The target is the bacterial ribonuclease P protein component.

Target sequence: MLLVSTIKSSREIDAVFRSAQRSAQPSVIVLASRTPDGRGPEGRVAFVAGKKTGNAVRRNRSKRVLREAVRRTGGPWGGYDIVVIARANTHSATPEGLDHELRRALARLGVAGEPA

Starting nanobody, numbered sequentially along its chain: QVQLVESGGGLVQPGGSLRLSCAASGSDSDVSLRGWYRQAPGKQRELVAHILNEDYINYADSVKGRFTISRDNAKNTVYLQMNSLKPEDTAVYYCNEKDLSIDGGYGRRPEEYTSWGQGTQVTVSS

This is the structural model for those sequences.
Amino acid sequence: MLLVSTIKSSREIDAVFRSAQRSAQPSVIVLASRTPDGRGPEGRVAFVAGKKTGNAVRRNRSKRVLREAVRRTGGPWGGYDIVVIARANTHSATPEGLDHELRRALARLGVAGEPA
Amino acid sequence: QVQLVESGGGLVQPGGSLRLSCAASGSDSDVSLRGWYRQAPGKQRELVAHILNEDYINYADSVKGRFTISRDNAKNTVYLQMNSLKPEDTAVYYCNEKDLSIDGGYGRRPEEYTSWGQGTQVTVSS
């Protein structure tokens, strides 16, 4: 698995889930929170799958699809800790559709500019 | 509205085991974070464990290796298997669900997307 700079601590991940703004798109959910002071400028991204994404094979495929979408859209994003969550239909979404959803979610969360 | 019902608490001797259950009804979100928190007398509520699926589970350091959280999606139920119980595990245990399919944060209050059970007492004493 190629690691985009990852959130490693369960405490840090829990803090994101407690405090982050969220944008739910049809095929992906994005959580964003500002990086803590003193940790440097690099953003971090974690990839997780929801309960209805299927067995381990489908879950891993969904995470891989989302990892590629993050790469295509320019992540990680400096100053932000991001959690990207696969939904039940992530594995069947087109790359173009996922990129659009991801850009829209990031714009709504103030991580990136509004899509055209 | 999600309704959460905990069960399985009780009195147990040190070194013993208990299994907590949390059945949920009223919601069918495809992405929900389920968890257990606990609150001992005079202390703040603290995370014990949370689970999104089999591949995404986090534990508090104080319970790691002794407690196991699991999820049965068919029954919409989350379990906490508590082994090697210690007196310091004595607390009211609350189950929790956070519906991640609801936009949250900016201008929204946590109670709009978070549900809590009423709690179940776990007492570990000789």

Every structure here is a computed model, and every binding outcome is a prediction rather than a measurement.

Would you rate the binder substitution Asp30 to Trp as positive, negative or null for affinity? Strongly negative, most likely. In CDR1, Asp30 forms a salt bridge with target Arg87, hydrogen bonds to the backbone of target Ala88 and rests against target Lys52. With tryptophan, the binder has no reliable modeled placement. A bulky, uncharged ring probably cannot replace a small acid in this basic patch. The starting design remains the current lead.

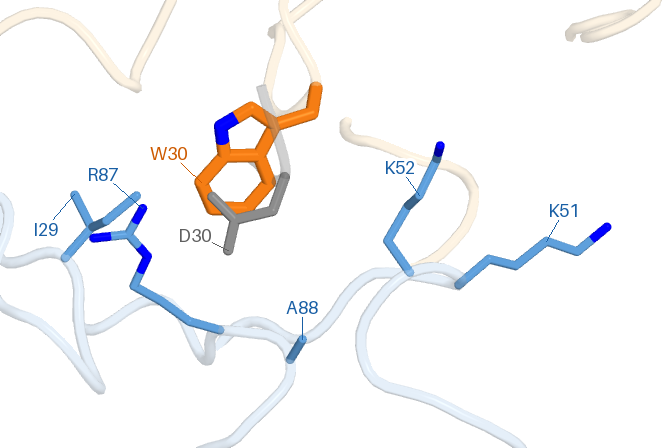
Asp30 to Trp near target Lys52, Arg87 and Ala88, with the old side chain gray, the new one orange and target residues blue. In every panel, a dashed line is a polar contact in that particular model; the discussion ignores those that don't recur across predictions.

Is Asp103 to Glu, together with Gly105 to Ala, likely to harm binding? No, it is likely neutral. In CDR3, Glu103 keeps the hydrogen bond to the backbone of target Ala24 and adds one to target Ser23, but loses the salt bridge with target Arg108. Ala105 gains a backbone hydrogen bond with target Arg22. Gains and losses may cancel, and neither substitution is kept.

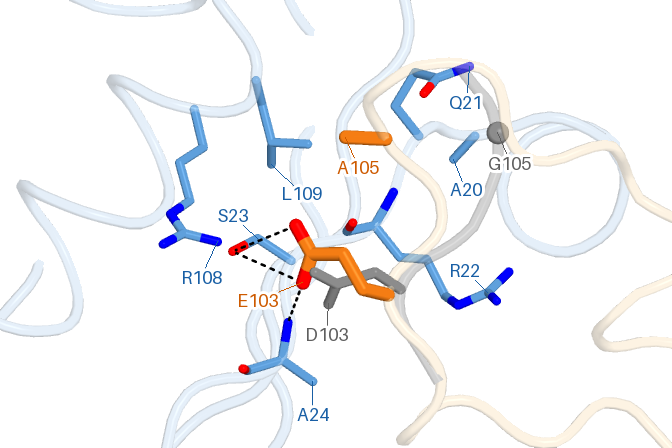
Asp103 to Glu and Gly105 to Ala near target Arg22, Ser23, Ala24 and Arg108.

Is Leu100 to Tyr likely to strengthen binding? No, it is probably neutral. This CDR3 leucine lies against target Phe17 and Arg22. Tyrosine keeps both contacts, reaches target Leu31 and hydrogen bonds to the Phe17 backbone. Binder Asp103, however, loses its bond to target Ala24, perhaps offsetting the gain. Leucine stays.

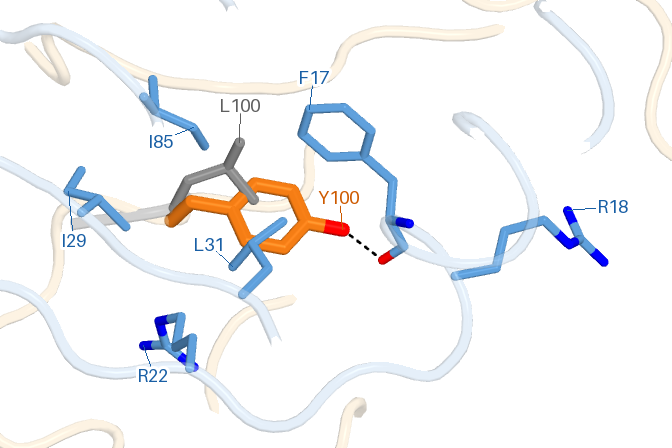
Leu100 to Tyr near target Phe17, Arg22 and Leu31.

What happens to binding with Asp28 to Ile and Lys98 to Ile? It likely goes up. In CDR3, Lys98 only grazes target Phe17, whereas Ile98 settles against target Arg18. Binder Tyr37 also gains contacts with target Asp14 and Arg18. In CDR1, Asp28 brushes target Lys52, and Ile28 has no lasting partner. Removing a positive charge near an arginine may help, though the trial does not separate the substitutions. Both enter the current lead.

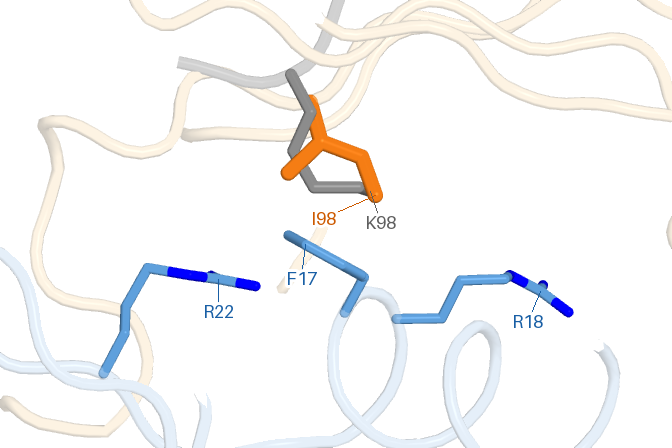
Lys98 to Ile near target Phe17, Arg18 and Arg22.

Is Leu52 to Ser with Leu100 to Phe positive, negative or null for affinity? Negative, most likely. Phe100 reaches beyond target Phe17 to Arg22, Ile29, Leu31 and Ile85. In CDR2, Ser52 meets target Phe17, where leucine skimmed target residues 48 to 50. The binder shifts, and its Tyr37 loses target Asp14 and Arg18. Since tyrosine was tolerated at position 100, the serine or the combination may be responsible. Neither is kept.

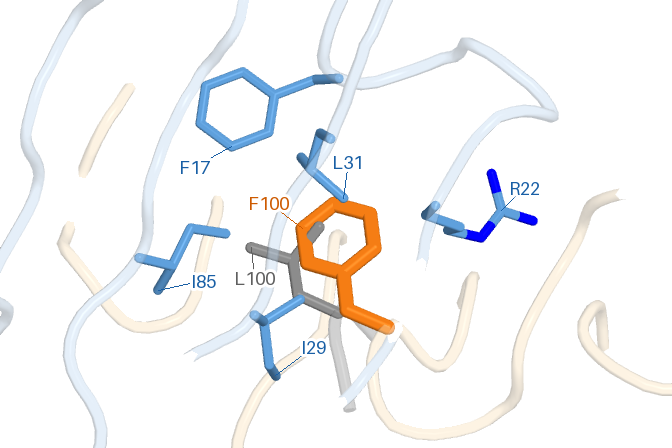
Leu100 to Phe near target Phe17, Arg22, Ile29, Leu31 and Ile85.

Is Tyr56 to Pro with Leu100 to Ile likely to be harmful to binding? Yes, likely harmful. Tyr56 in CDR2 sits against target Phe17 and Val48, while proline makes no stable contact. Ile100 also gives up leucine's contact with target Phe17. Although binder Ile57 now reaches that ring, poorer coverage of the hydrophobic surface is a plausible cause. The current lead stands.

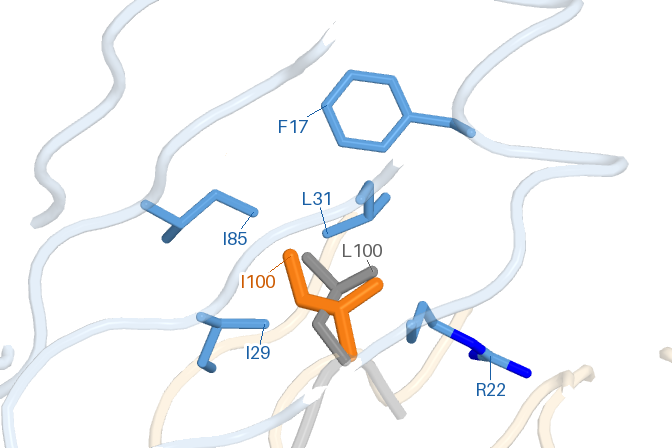
Leu100 to Ile near target Phe17, Arg22, Ile29 and Ile85.

Are Asp55 to Met and Gly105 to Asn likely to strengthen binding? No, the pair is probably neutral. In CDR2, Met55 replaces a salt bridge to target Arg59 with packing against the same residue. Asn105, like glycine, makes only glancing contact. The salt bridge seems replaceable in this setting, but neither substitution is carried forward.

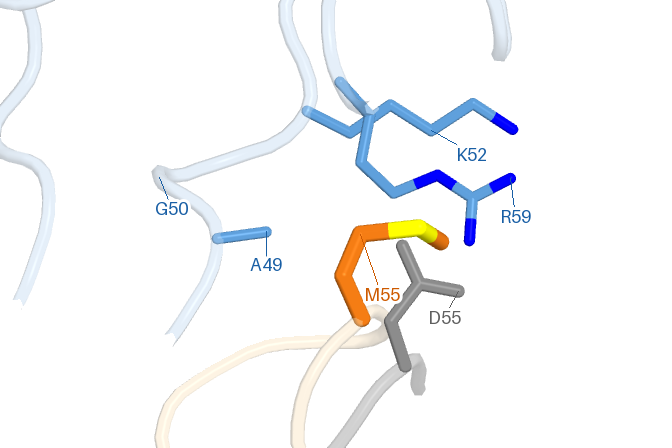
Asp55 to Met near target Ala49, Lys52 and Arg59.

What happens to binding in the His50 to Trp variant? It likely stays put. His50 in CDR2 touches target Asp14 and Phe17, and the larger ring touches target Ile13 and Phe17. Binder Tyr106 gains target Leu109, while binder Tyr37 and Ile98 lose target Arg18. The site appears to accommodate a bigger aromatic group by trading contacts. Histidine stays.

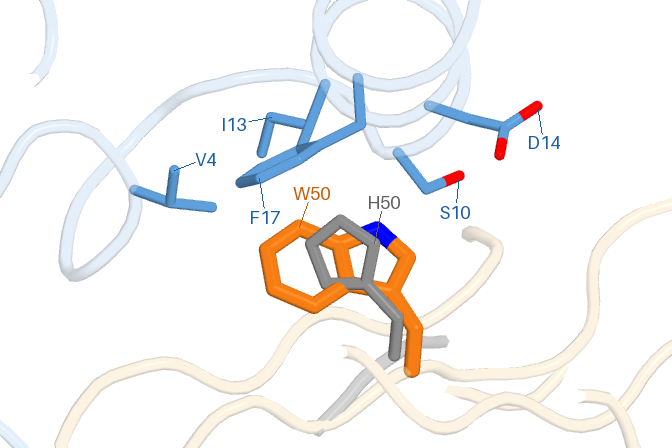
His50 to Trp near target Ile13, Asp14 and Phe17.

How would you rate Asp55 to Ser with Tyr56 to Arg for affinity: positive, negative or null? Negative, most likely. Ser55 loses the salt bridge to target Arg59, and Arg56 keeps target Val48 but loses Phe17. Because that bridge was given up earlier without evident cost, suspicion falls on exchanging an aromatic ring for a positive charge, though serine also lacks methionine's packing. Both are dropped.

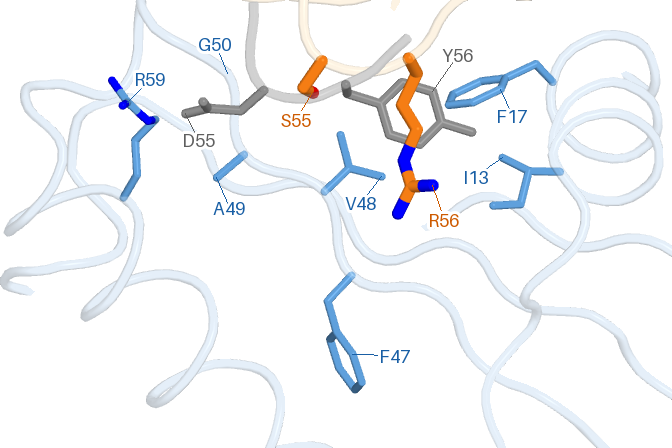
Tyr56 to Arg and Asp55 to Ser near target Phe17, Val48 and Arg59.

Are Asn58 to Asp and Ser101 to Val likely to harm binding? Yes, they likely do. In CDR2, Asp58 still touches target Ser10 but lacks asparagine's hydrogen bond to its backbone. In CDR3, Val101 remains as marginal to the interface as serine. An added negative charge near target Asp14 may be unfavorable, but this trial cannot isolate it. The current lead is unchanged.

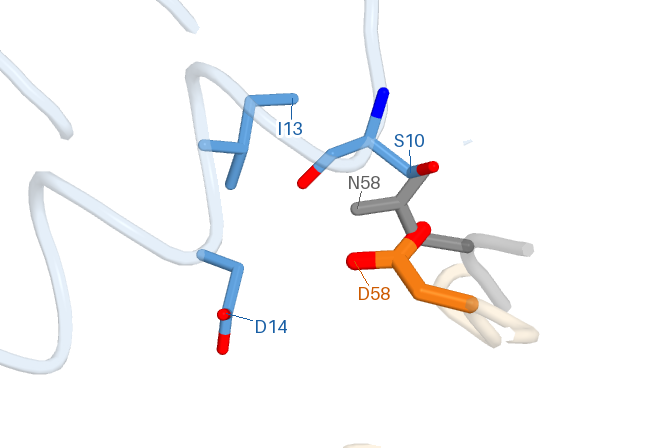
Asn58 to Asp near target Ser10, Ile13 and Asp14.

Is Ser101 to Lys likely to strengthen binding? No, it probably makes little difference. Serine scarcely reaches target Ala24, Ile29 and Arg87. Lysine brings a like charge close to that arginine, while binder Tyr113 gains a hydrogen bond to the backbone of target Arg18. A flexible side chain at the rim may soften the repulsion. Serine stays.

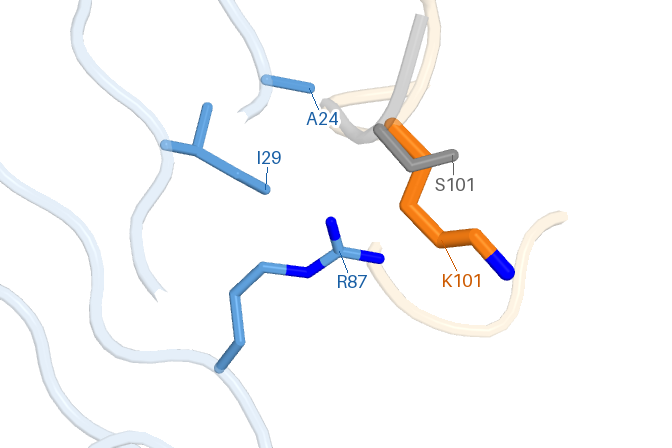
Ser101 to Lys near target Ala24, Ile29 and Arg87.

What does Asn58 to Tyr do to binding? It likely raises it. Tyrosine gives up the hydrogen bond to the backbone of target Ser10 but lies along the target helix across Ser10, Arg11 and Asp14. Binder His50 gains a hydrogen bond to target Asp14 and, with binder Leu47, contacts target Arg18 as binder Tyr37 withdraws. Broader coverage of the helix plausibly outweighs the lost bonds. Tyr58 joins the current lead.

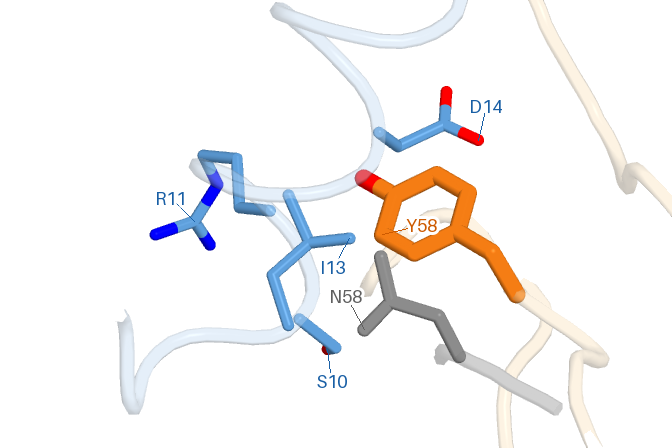
Asn58 to Tyr near target Ser10, Arg11 and Asp14.

Would you call Tyr56 to Asp with Tyr58 to Phe positive, negative or null for affinity? Negative, most likely. In the current lead, Tyr56 covers target Ile13, Asp14 and Phe17 and hydrogen bonds to Asp14. Asp56 instead engages target Val48, Ala49 and Lys63, while Phe58 moves onto target Ile13 and Phe17. Even a new salt bridge to Lys63 apparently cannot replace the two tyrosines' hold on the helix, so both tyrosines stay.

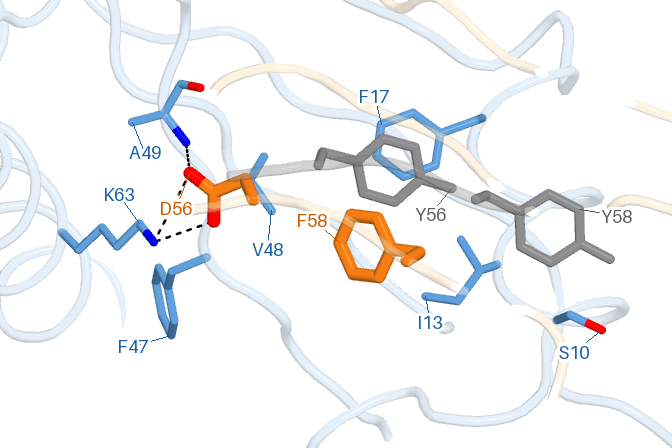
Tyr56 to Asp and Tyr58 to Phe near target Ile13, Phe17, Val48 and Lys63.

Is His50 to Val with Tyr113 to Leu likely to be harmful to binding? Yes, likely very harmful. Val50 loses histidine's contacts with target Asp14 and Arg18 and only brushes target Ile13. In CDR3, Leu113 loses tyrosine's contact with target Arg22, and the binder shifts. Removing rings at two separate sites may unseat it, although their shares of the loss are unknown. Neither substitution is kept.

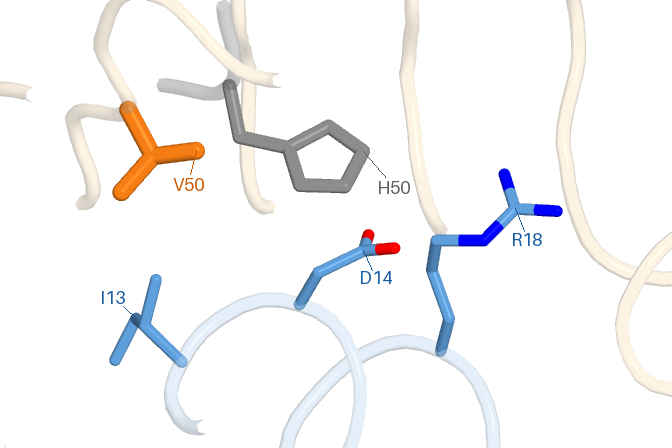
His50 to Val near target Ile13, Asp14 and Arg18.

Are Asn53 to Ser and Glu54 to Asp likely to strengthen binding? Yes, likely. In CDR2, Ser53 keeps the hydrogen bond to the backbone of target Ala49 and rests on target Gly50 instead of bonding to it. Asp54 loses glutamate's salt bridge with target Arg59. These contacts alone do not explain the gain. Shorter side chains may let the loop settle, since binder Leu52 now reaches target Ile85 and binder Asp55 engages target Ala49 and Lys63. Both substitutions are kept.

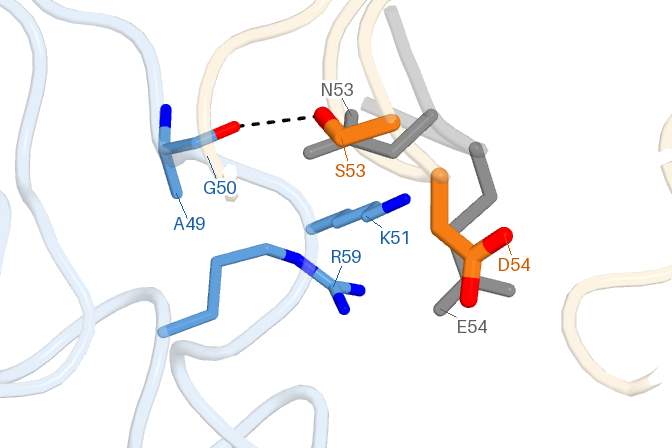
Asn53 to Ser and Glu54 to Asp near target Ala49, Gly50, Lys51 and Arg59.

The best design overall carries Asp28 to Ile, Asn53 to Ser, Glu54 to Asp, Asn58 to Tyr and Lys98 to Ile, and is predicted to bind far better than the start.

Final sequence: QVQLVESGGGLVQPGGSLRLSCAASGSISDVSLRGWYRQAPGKQRELVAHILSDDYIYYADSVKGRFTISRDNAKNTVYLQMNSLKPEDTAVYYCNEIDLSIDGGYGRRPEEYTSWGQGTQVTVSS

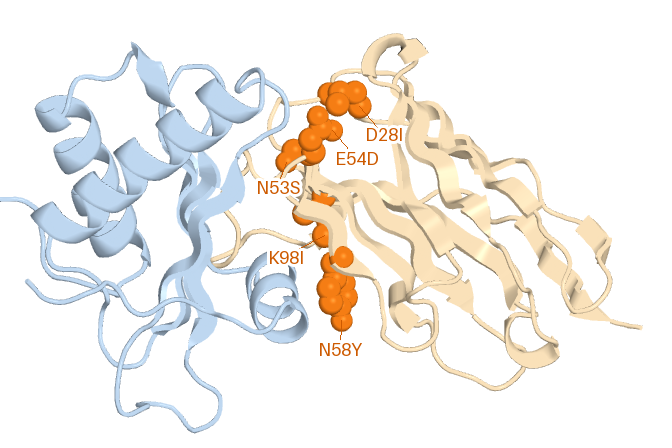
The final complex, with the target pale blue, the binder pale orange and side chains that differ from the start shown as orange spheres.

Against this target, the predictions favor aromatic, hydrogen-bonding side chains along the target helix from Ser10 to Arg18: tyrosines at binder positions 56 and 58, and histidine at 50, where tryptophan is tolerated. Binder leucines 33, 52 and 100 surround target Phe17, and a larger ring at 100 brings no evident gain. Binder Asp30 pairs with target Arg87, while binder Ile102, Asp103 and Tyr113 hold the target strand from Arg22 to Ala24. The models also favor two binder pairs, each tried only together: short polar residues at 53 and 54, and isoleucines at 28 and 98.

The predictions argue against tryptophan at binder position 30. Less certainly, because the evidence comes from paired substitutions, they argue against removing the rings at 50, 56 or 113, shrinking Leu52, or placing an acid at 58.